# Fitting a nanobody to a Clostridium DUF4325 protein

How can a binder cover a greasy patch while accommodating the charged groups around it? That is the problem posed by this site on a DUF4325 domain-containing protein from Clostridium, where leucines and isoleucines lie among lysines and glutamates.

Target sequence: MKEVKVRDLIGSELKNEDAIILKGLIAENLQNKIVLDFEDTKTIPGTFFASLLTDLISTKTREYIASNVVVKNLSNESDFKRVLLGTSMC

Starting nanobody: QVQLVESGGGLVQPGGSLRLSCAASGSTYPFDLMGWYRQAPGEQRESVASMTELGTPFYADSVKGRFTISRDNAKNTVALQMNSLKPEDTAVYYCHAIRLGYYSGSRYWGQGTQVTVSS

Modelled complex:
Amino acid sequence: MKEVKVRDLIGSELKNEDAIILKGLIAENLQNKIVLDFEDTKTIPGTFFASLLTDLISTKTREYIASNVVVKNLSNESDFKRVLLGTSMC
Amino acid sequence: QVQLVESGGGLVQPGGSLRLSCAASGSTYPFDLMGWYRQAPGEQRESVASMTELGTPFYADSVKGRFTISRDNAKNTVALQMNSLKPEDTAVYYCHAIRLGYYSGSRYWGQGTQVTVSS
């Protein structure tokens, strides 16, 4: 299990383009479980989570990702879970 | 001491091509991720492309289909083939590398190379 401090690897302000960095790190470490620590990051827009998770979900199941990715210190964790679990918009 | 040194920048006409290269020294094993950021005048630095140690590429939407990233893990190099260049691609391009430890990670930057797309 690896723990990644997102601020240290990408910076405190995460733009949608920065998702290409983090999704690569998740994809290569997913089978070993990965912890994403968002301590000291700015508010993260829901579009960042969509950018991050959409490609991963297309190659792995939502359940597999949910079982192997843990988030910490994320002020809007509900947005992360909503994108990951595929909340009905209807 | 890890050092990243970029090369291959320059001036090119719209529709032209450039190939950027980045060599890492001071490390005997591959990075978990290598990639490229760019920064245009008056803008924030943005990620362009990345490639994992196993060779999986990722691209920003603005460059998909035009740019191709590649790595040589034995030489600790990453390259960016830039085709169909547009004036909007004008920026300083920075080599970027990430190494993950068991409980920590490190991020490394090059000094940057200028790419100018202009007639």

All structures and effects here come from comparing computer predictions of the interface, and none was measured. Numbering is sequential along each chain rather than by an antibody scheme. Each mutant is made from, and compared with, the current lead, initially the starting nanobody.

## Phe58His

What happens when histidine replaces this CDR2 phenylalanine? Predicted binding is weaker. Phe58 rests against target Ile20, Lys23 and Gly24, whereas the mutant cannot be placed reliably. A smaller, more polar ring probably covers that helix face less well.

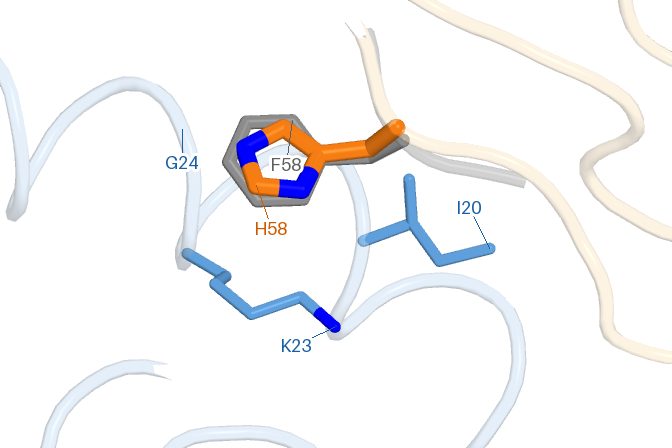
Phe58His beside target Ile20, Lys23 and Gly24, with the old side chain gray, the new one orange and target residues blue. The close-ups each come from a single predicted structure, whose polar contacts are dashed; the text goes by what most predictions agree on, which may be fewer bonds.

## Ser106Leu

How does leucine fare at this CDR3 position? It weakens predicted binding. Ser106 only grazes target Leu9, yet the mutant's position on the target becomes uncertain. So slight a contact does not explain the loss.

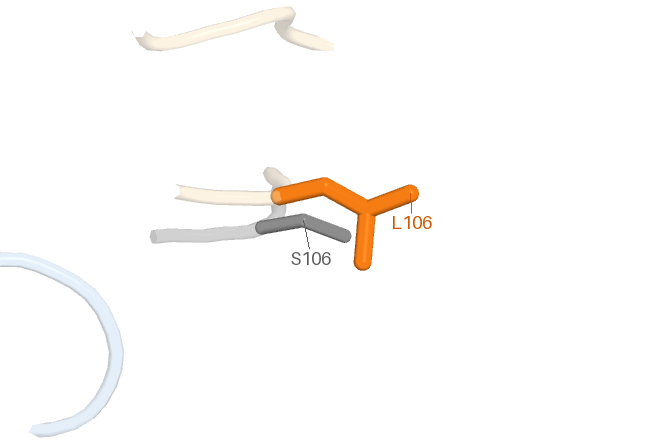
Ser106Leu, with no target residue near enough to draw.

## Leu100Gly

What follows from removing this CDR3 side chain? Predicted binding weakens. Leu100 nestles against target Lys2, Val4 and Leu25, and no dependable complex emerges with glycine, which likely leaves a gap and loosens the loop.

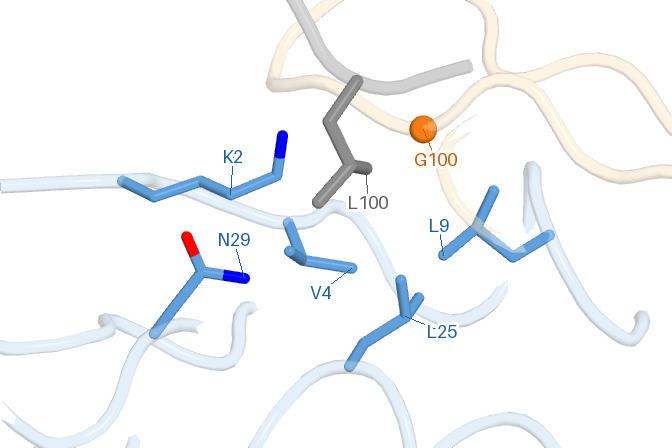
Leu100Gly with target Lys2, Val4, Leu9, Leu25 and Asn29.

## Phe58Val

What does valine do at binder position 58? Predicted binding is weaker, and the docking is uncertain. Valine is hydrophobic but probably too short to span target Ile20, Lys23 and Gly24 as the ring does.

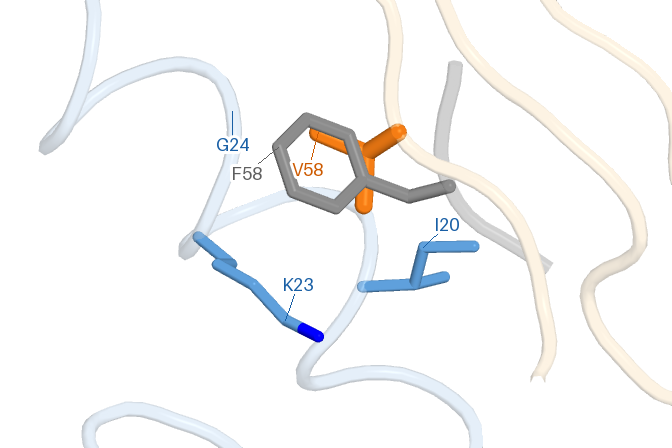
Phe58Val with target Ile20, Lys23 and Gly24.

## Leu33Glu

What is the effect of glutamate at this CDR1 position? The prediction is weaker binding, with no trustworthy arrangement. Leu33 lies against target Ile21, Gly24 and Leu25, where burying a negative charge would presumably be costly.

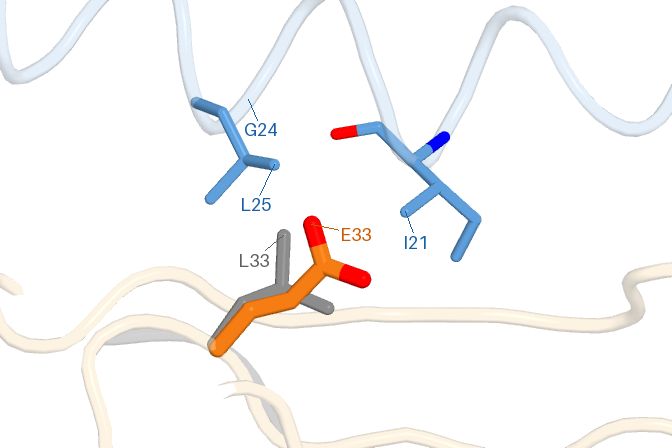
Leu33Glu, overlaid on the earlier design's pose, with target Ile21, Gly24 and Leu25.

## Phe58Tyr

What does tyrosine do at binder position 58? Predicted binding is stronger, and this mutant becomes the current lead. The ring still covers target Ile20, Lys23 and Gly24, while a salt bridge from binder Asp32 to target Lys2 disappears. The hydroxyl may suit the patch's exposed edge, but no new contact accounts for the gain.

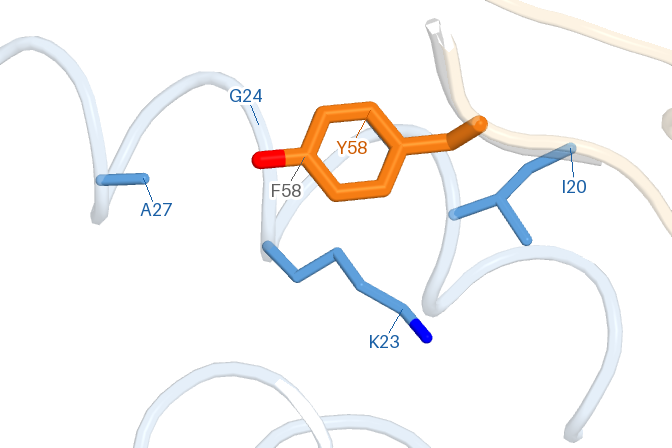
Phe58Tyr with target Ile20, Lys23, Gly24 and Ala27.

## Tyr58Gln, Gly101Pro and Tyr102Arg

How do one CDR2 and two CDR3 mutations combine? Predicted binding is much weaker, and no convincing complex forms. Gly101 only brushes target Lys2, and Tyr102 brushes Lys2 and Glu3. Losing the Tyr58 ring is a plausible cause, though proline could also distort the loop, and the three effects cannot be separated.

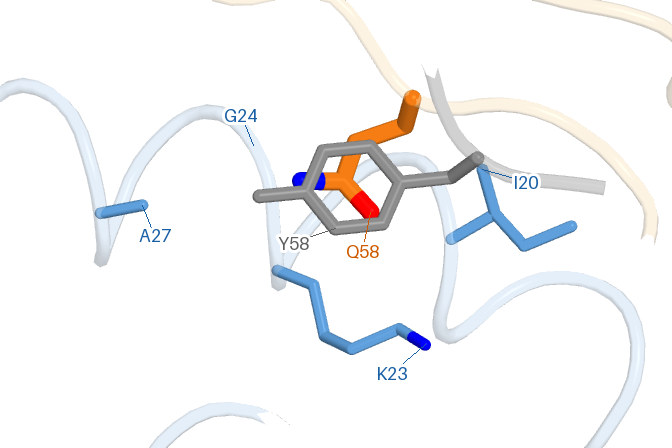
Tyr58Gln with target Ile20, Lys23, Gly24 and Ala27.

## Leu100Ser

How does serine fare at binder position 100? Predicted binding is far weaker, with the placement unresolved. In the current lead, Leu100 touches target Val4, Leu9 and Leu25, a hydrophobic cluster that a small polar group probably cannot fill.

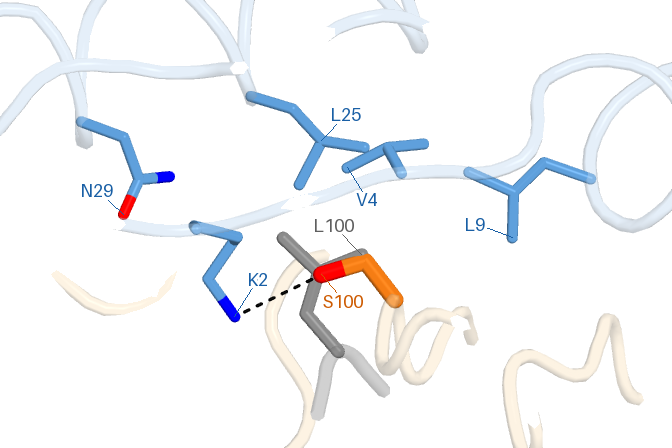
Leu100Ser with target Lys2, Val4, Leu9, Leu25 and Asn29.

## Leu100Tyr and Tyr103Met

What comes of this CDR3 pair? Much weaker binding is predicted, without a reliable geometry. Tyrosine may be too bulky for Leu100's place among target Val4, Leu9 and Leu25. However, Tyr103 lies against target Glu3, so its replacement could also contribute.

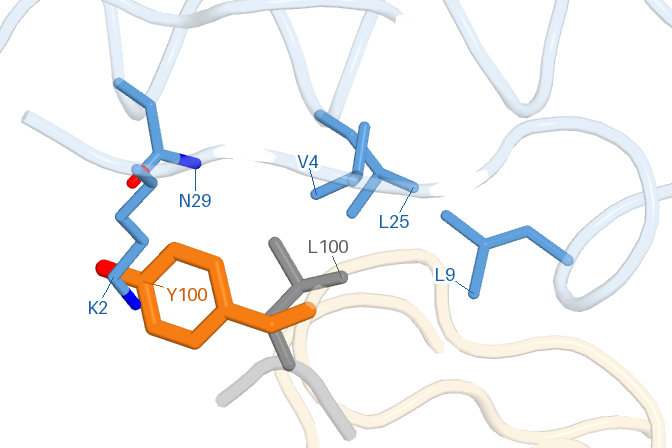
Leu100Tyr, overlaid on the earlier design's pose, with target Lys2, Val4, Leu9, Leu25 and Asn29.

## Leu54Ser and Tyr102Gln

What do these CDR2 and CDR3 mutations do together? They strengthen predicted binding, and both enter the current lead. Ser54 keeps the backbone hydrogen bond to target Glu28 and trades leucine's packing for another hydrogen bond to it. Gln102 lightly touches target Met1 as well as Lys2 and Glu3. A hydroxyl suits a carboxylate, but neither mutation can take sole credit.

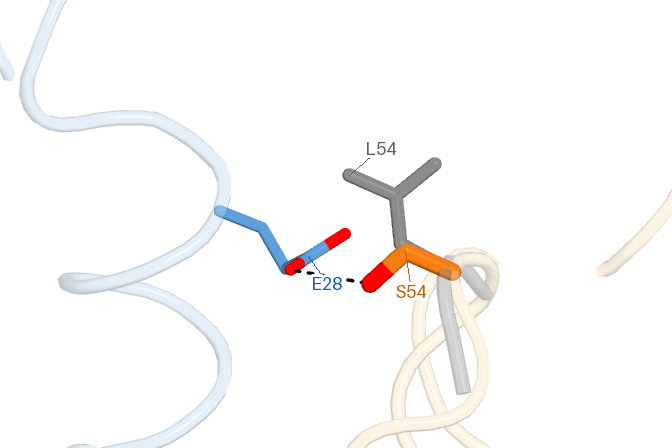
Leu54Ser with target Glu28.

## Ser50Asn

How does asparagine fare at this CDR2 position? Predicted binding is weaker. Ser50 hydrogen-bonds to the backbone of target Ile20, while Asn50 merely skims Ile20 and Ile21. Binder Ser47 also loses its bond to the backbone of target Glu17. The longer polar side chain seems to fit poorly here.

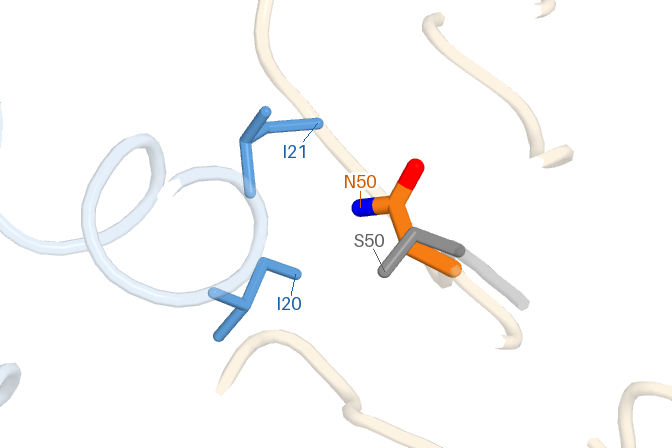
Ser50Asn with target Ile20 and Ile21.

## Ser54Gly, Thr56Ser and Tyr59Phe

What happens when three CDR2 side chains are trimmed? Predicted binding is essentially unchanged, so the current lead stays. Gly54 retains only the backbone bond to target Glu28, and positions 56 and 59 still just graze target Glu28 and Ile20, respectively. Elsewhere, binder Arg45 gains a backbone hydrogen bond to target Lys15, and Leu100 packs against target Leu9. The Ser54 hydroxyl appears dispensable, unless these changes offset its loss.

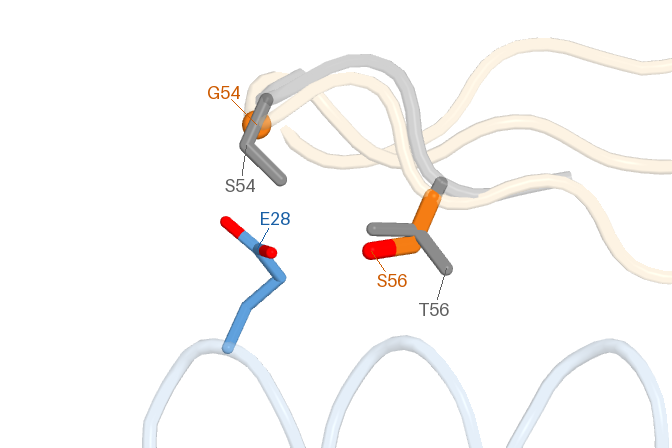
Ser54Gly and Thr56Ser with target Glu28.

## Ser106Met

How does methionine fare at binder position 106? Predicted binding stays about the same, and the mutation is not kept. Met106 gives up serine's faint touch on target Leu9 and finds no consistent partner. The same Arg45 and Leu100 contacts appear, while binder Ser47 stops packing against target Ile21. Since methionine is tolerated, size alone is unlikely to explain leucine's result here.

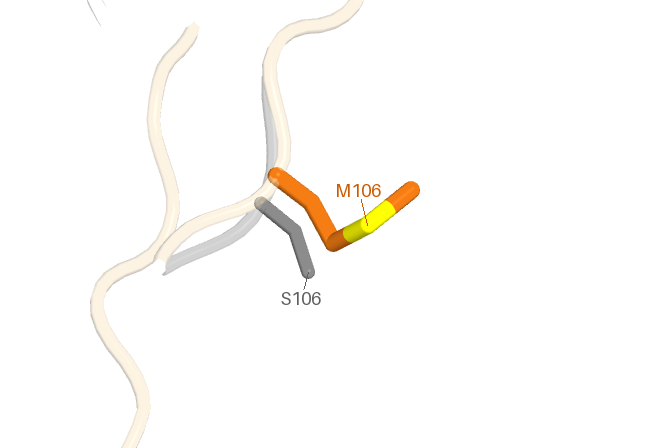
Ser106Met, with no target residue near enough to draw.

## Leu33Phe

What does phenylalanine do at binder position 33? It makes predicted binding far weaker and leaves the docking in doubt. Leu33 fits against target Ile21 and Leu25, where a broad, rigid ring probably lacks room.

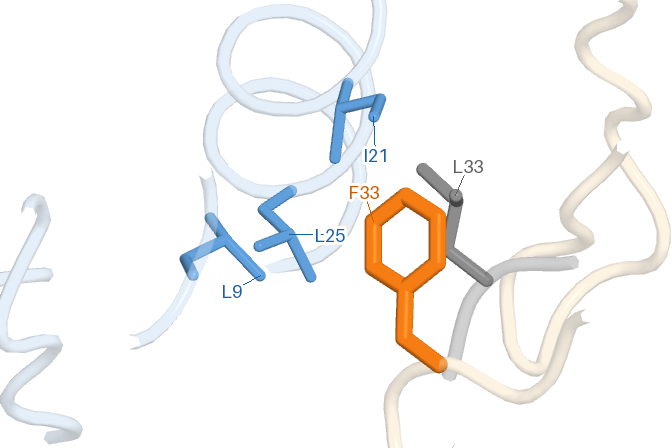
Leu33Phe with target Leu9, Ile21 and Leu25.

## Ser50Thr

How does threonine fare at binder position 50? Predicted binding is stronger, giving a new current lead. Serine's hydrogen bond gives way to packing against target Ile20 and Ile21, plausibly through the added methyl group. Binder Leu33 also gains contact with target Gly24, and Arg107 bonds to the backbone of target Ile10.

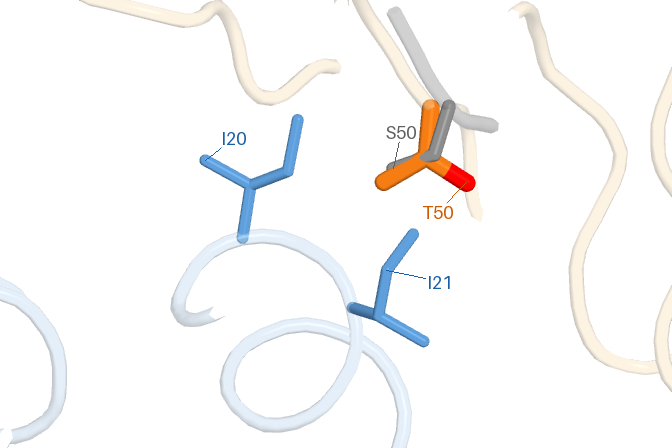
Ser50Thr with target Ile20 and Ile21.

## Leu33Gln, Gly101Ser and Arg107Ala

How do one CDR1 and two CDR3 mutations combine? Stronger binding is predicted, and all three join the current lead. Gln33 still packs against target Gly24 and Leu25 and now hydrogen-bonds to the backbone of Ile21 and Leu25. Unlike glutamate, it is neutral and can donate hydrogen bonds, and it is slimmer than phenylalanine. Ser101, like glycine, only brushes target Lys2. Ala107 keeps contact with target Leu9 but lacks arginine's packing on Ile10 and its bonds to the Leu9 and Ile10 backbone.

Elsewhere, framework Gln44 engages target Glu13 and Lys15. Lost are the Ser54 backbone bond to target Glu28, Leu100's contact with target Val4, and the Asp32 salt bridge to target Lys2, which had reappeared. No single mutation can be credited with the net gain.

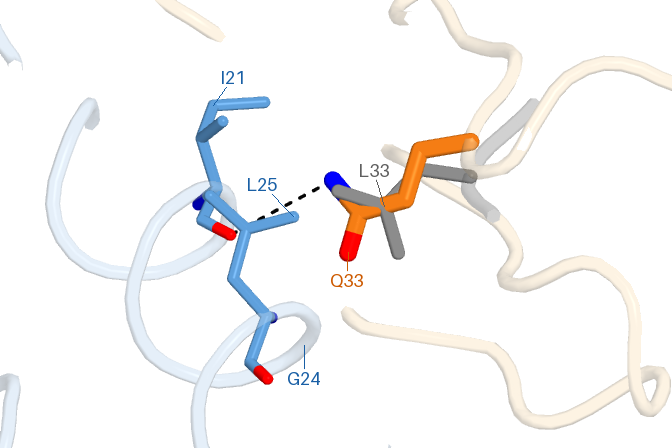
Leu33Gln with target Ile21, Gly24 and Leu25.

## The resulting design

The best design overall carries Leu33Gln, Ser50Thr, Leu54Ser, Phe58Tyr, Gly101Ser, Tyr102Gln and Arg107Ala. Its predicted binding is far stronger than the starting nanobody's, with moderate confidence in the modelled interface.

Final nanobody: QVQLVESGGGLVQPGGSLRLSCAASGSTYPFDQMGWYRQAPGEQRESVATMTESGTPYYADSVKGRFTISRDNAKNTVALQMNSLKPEDTAVYYCHAIRLSQYSGSAYWGQGTQVTVSS

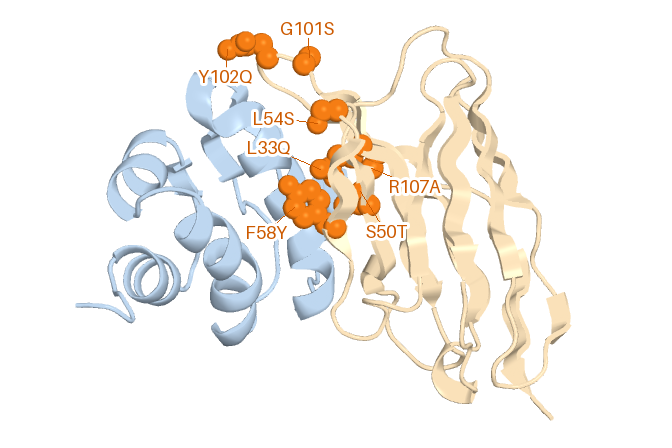
The whole final complex, with the target pale blue, the binder pale orange and side chains that differ from the start as orange spheres.

## What this target wants from a binder

The predictions favor close coverage of the target helix bearing Ile20, Ile21, Gly24 and Leu25. That means a six-membered aromatic ring at binder position 58, preferably tyrosine, a compact threonine at 50, and leucine at 100. Position 33 accepts leucine or, alongside two other mutations, glutamine.

Polar contacts surround this core in the model. Binder Thr52 and Ser54 hydrogen-bond to target Glu28, Gln102 and Ser104 pair with the backbone of target Glu3, and framework residues 44 to 47 reach target Ile10, Glu13, Lys15 and Asp18.

The predictions disfavor histidine or valine at binder position 58, glycine or serine at 100, glutamate or phenylalanine at 33, asparagine at 50 and leucine at 106. Glutamine at 58 and tyrosine at 100 are also suspect, though each appears only in combination with other mutations.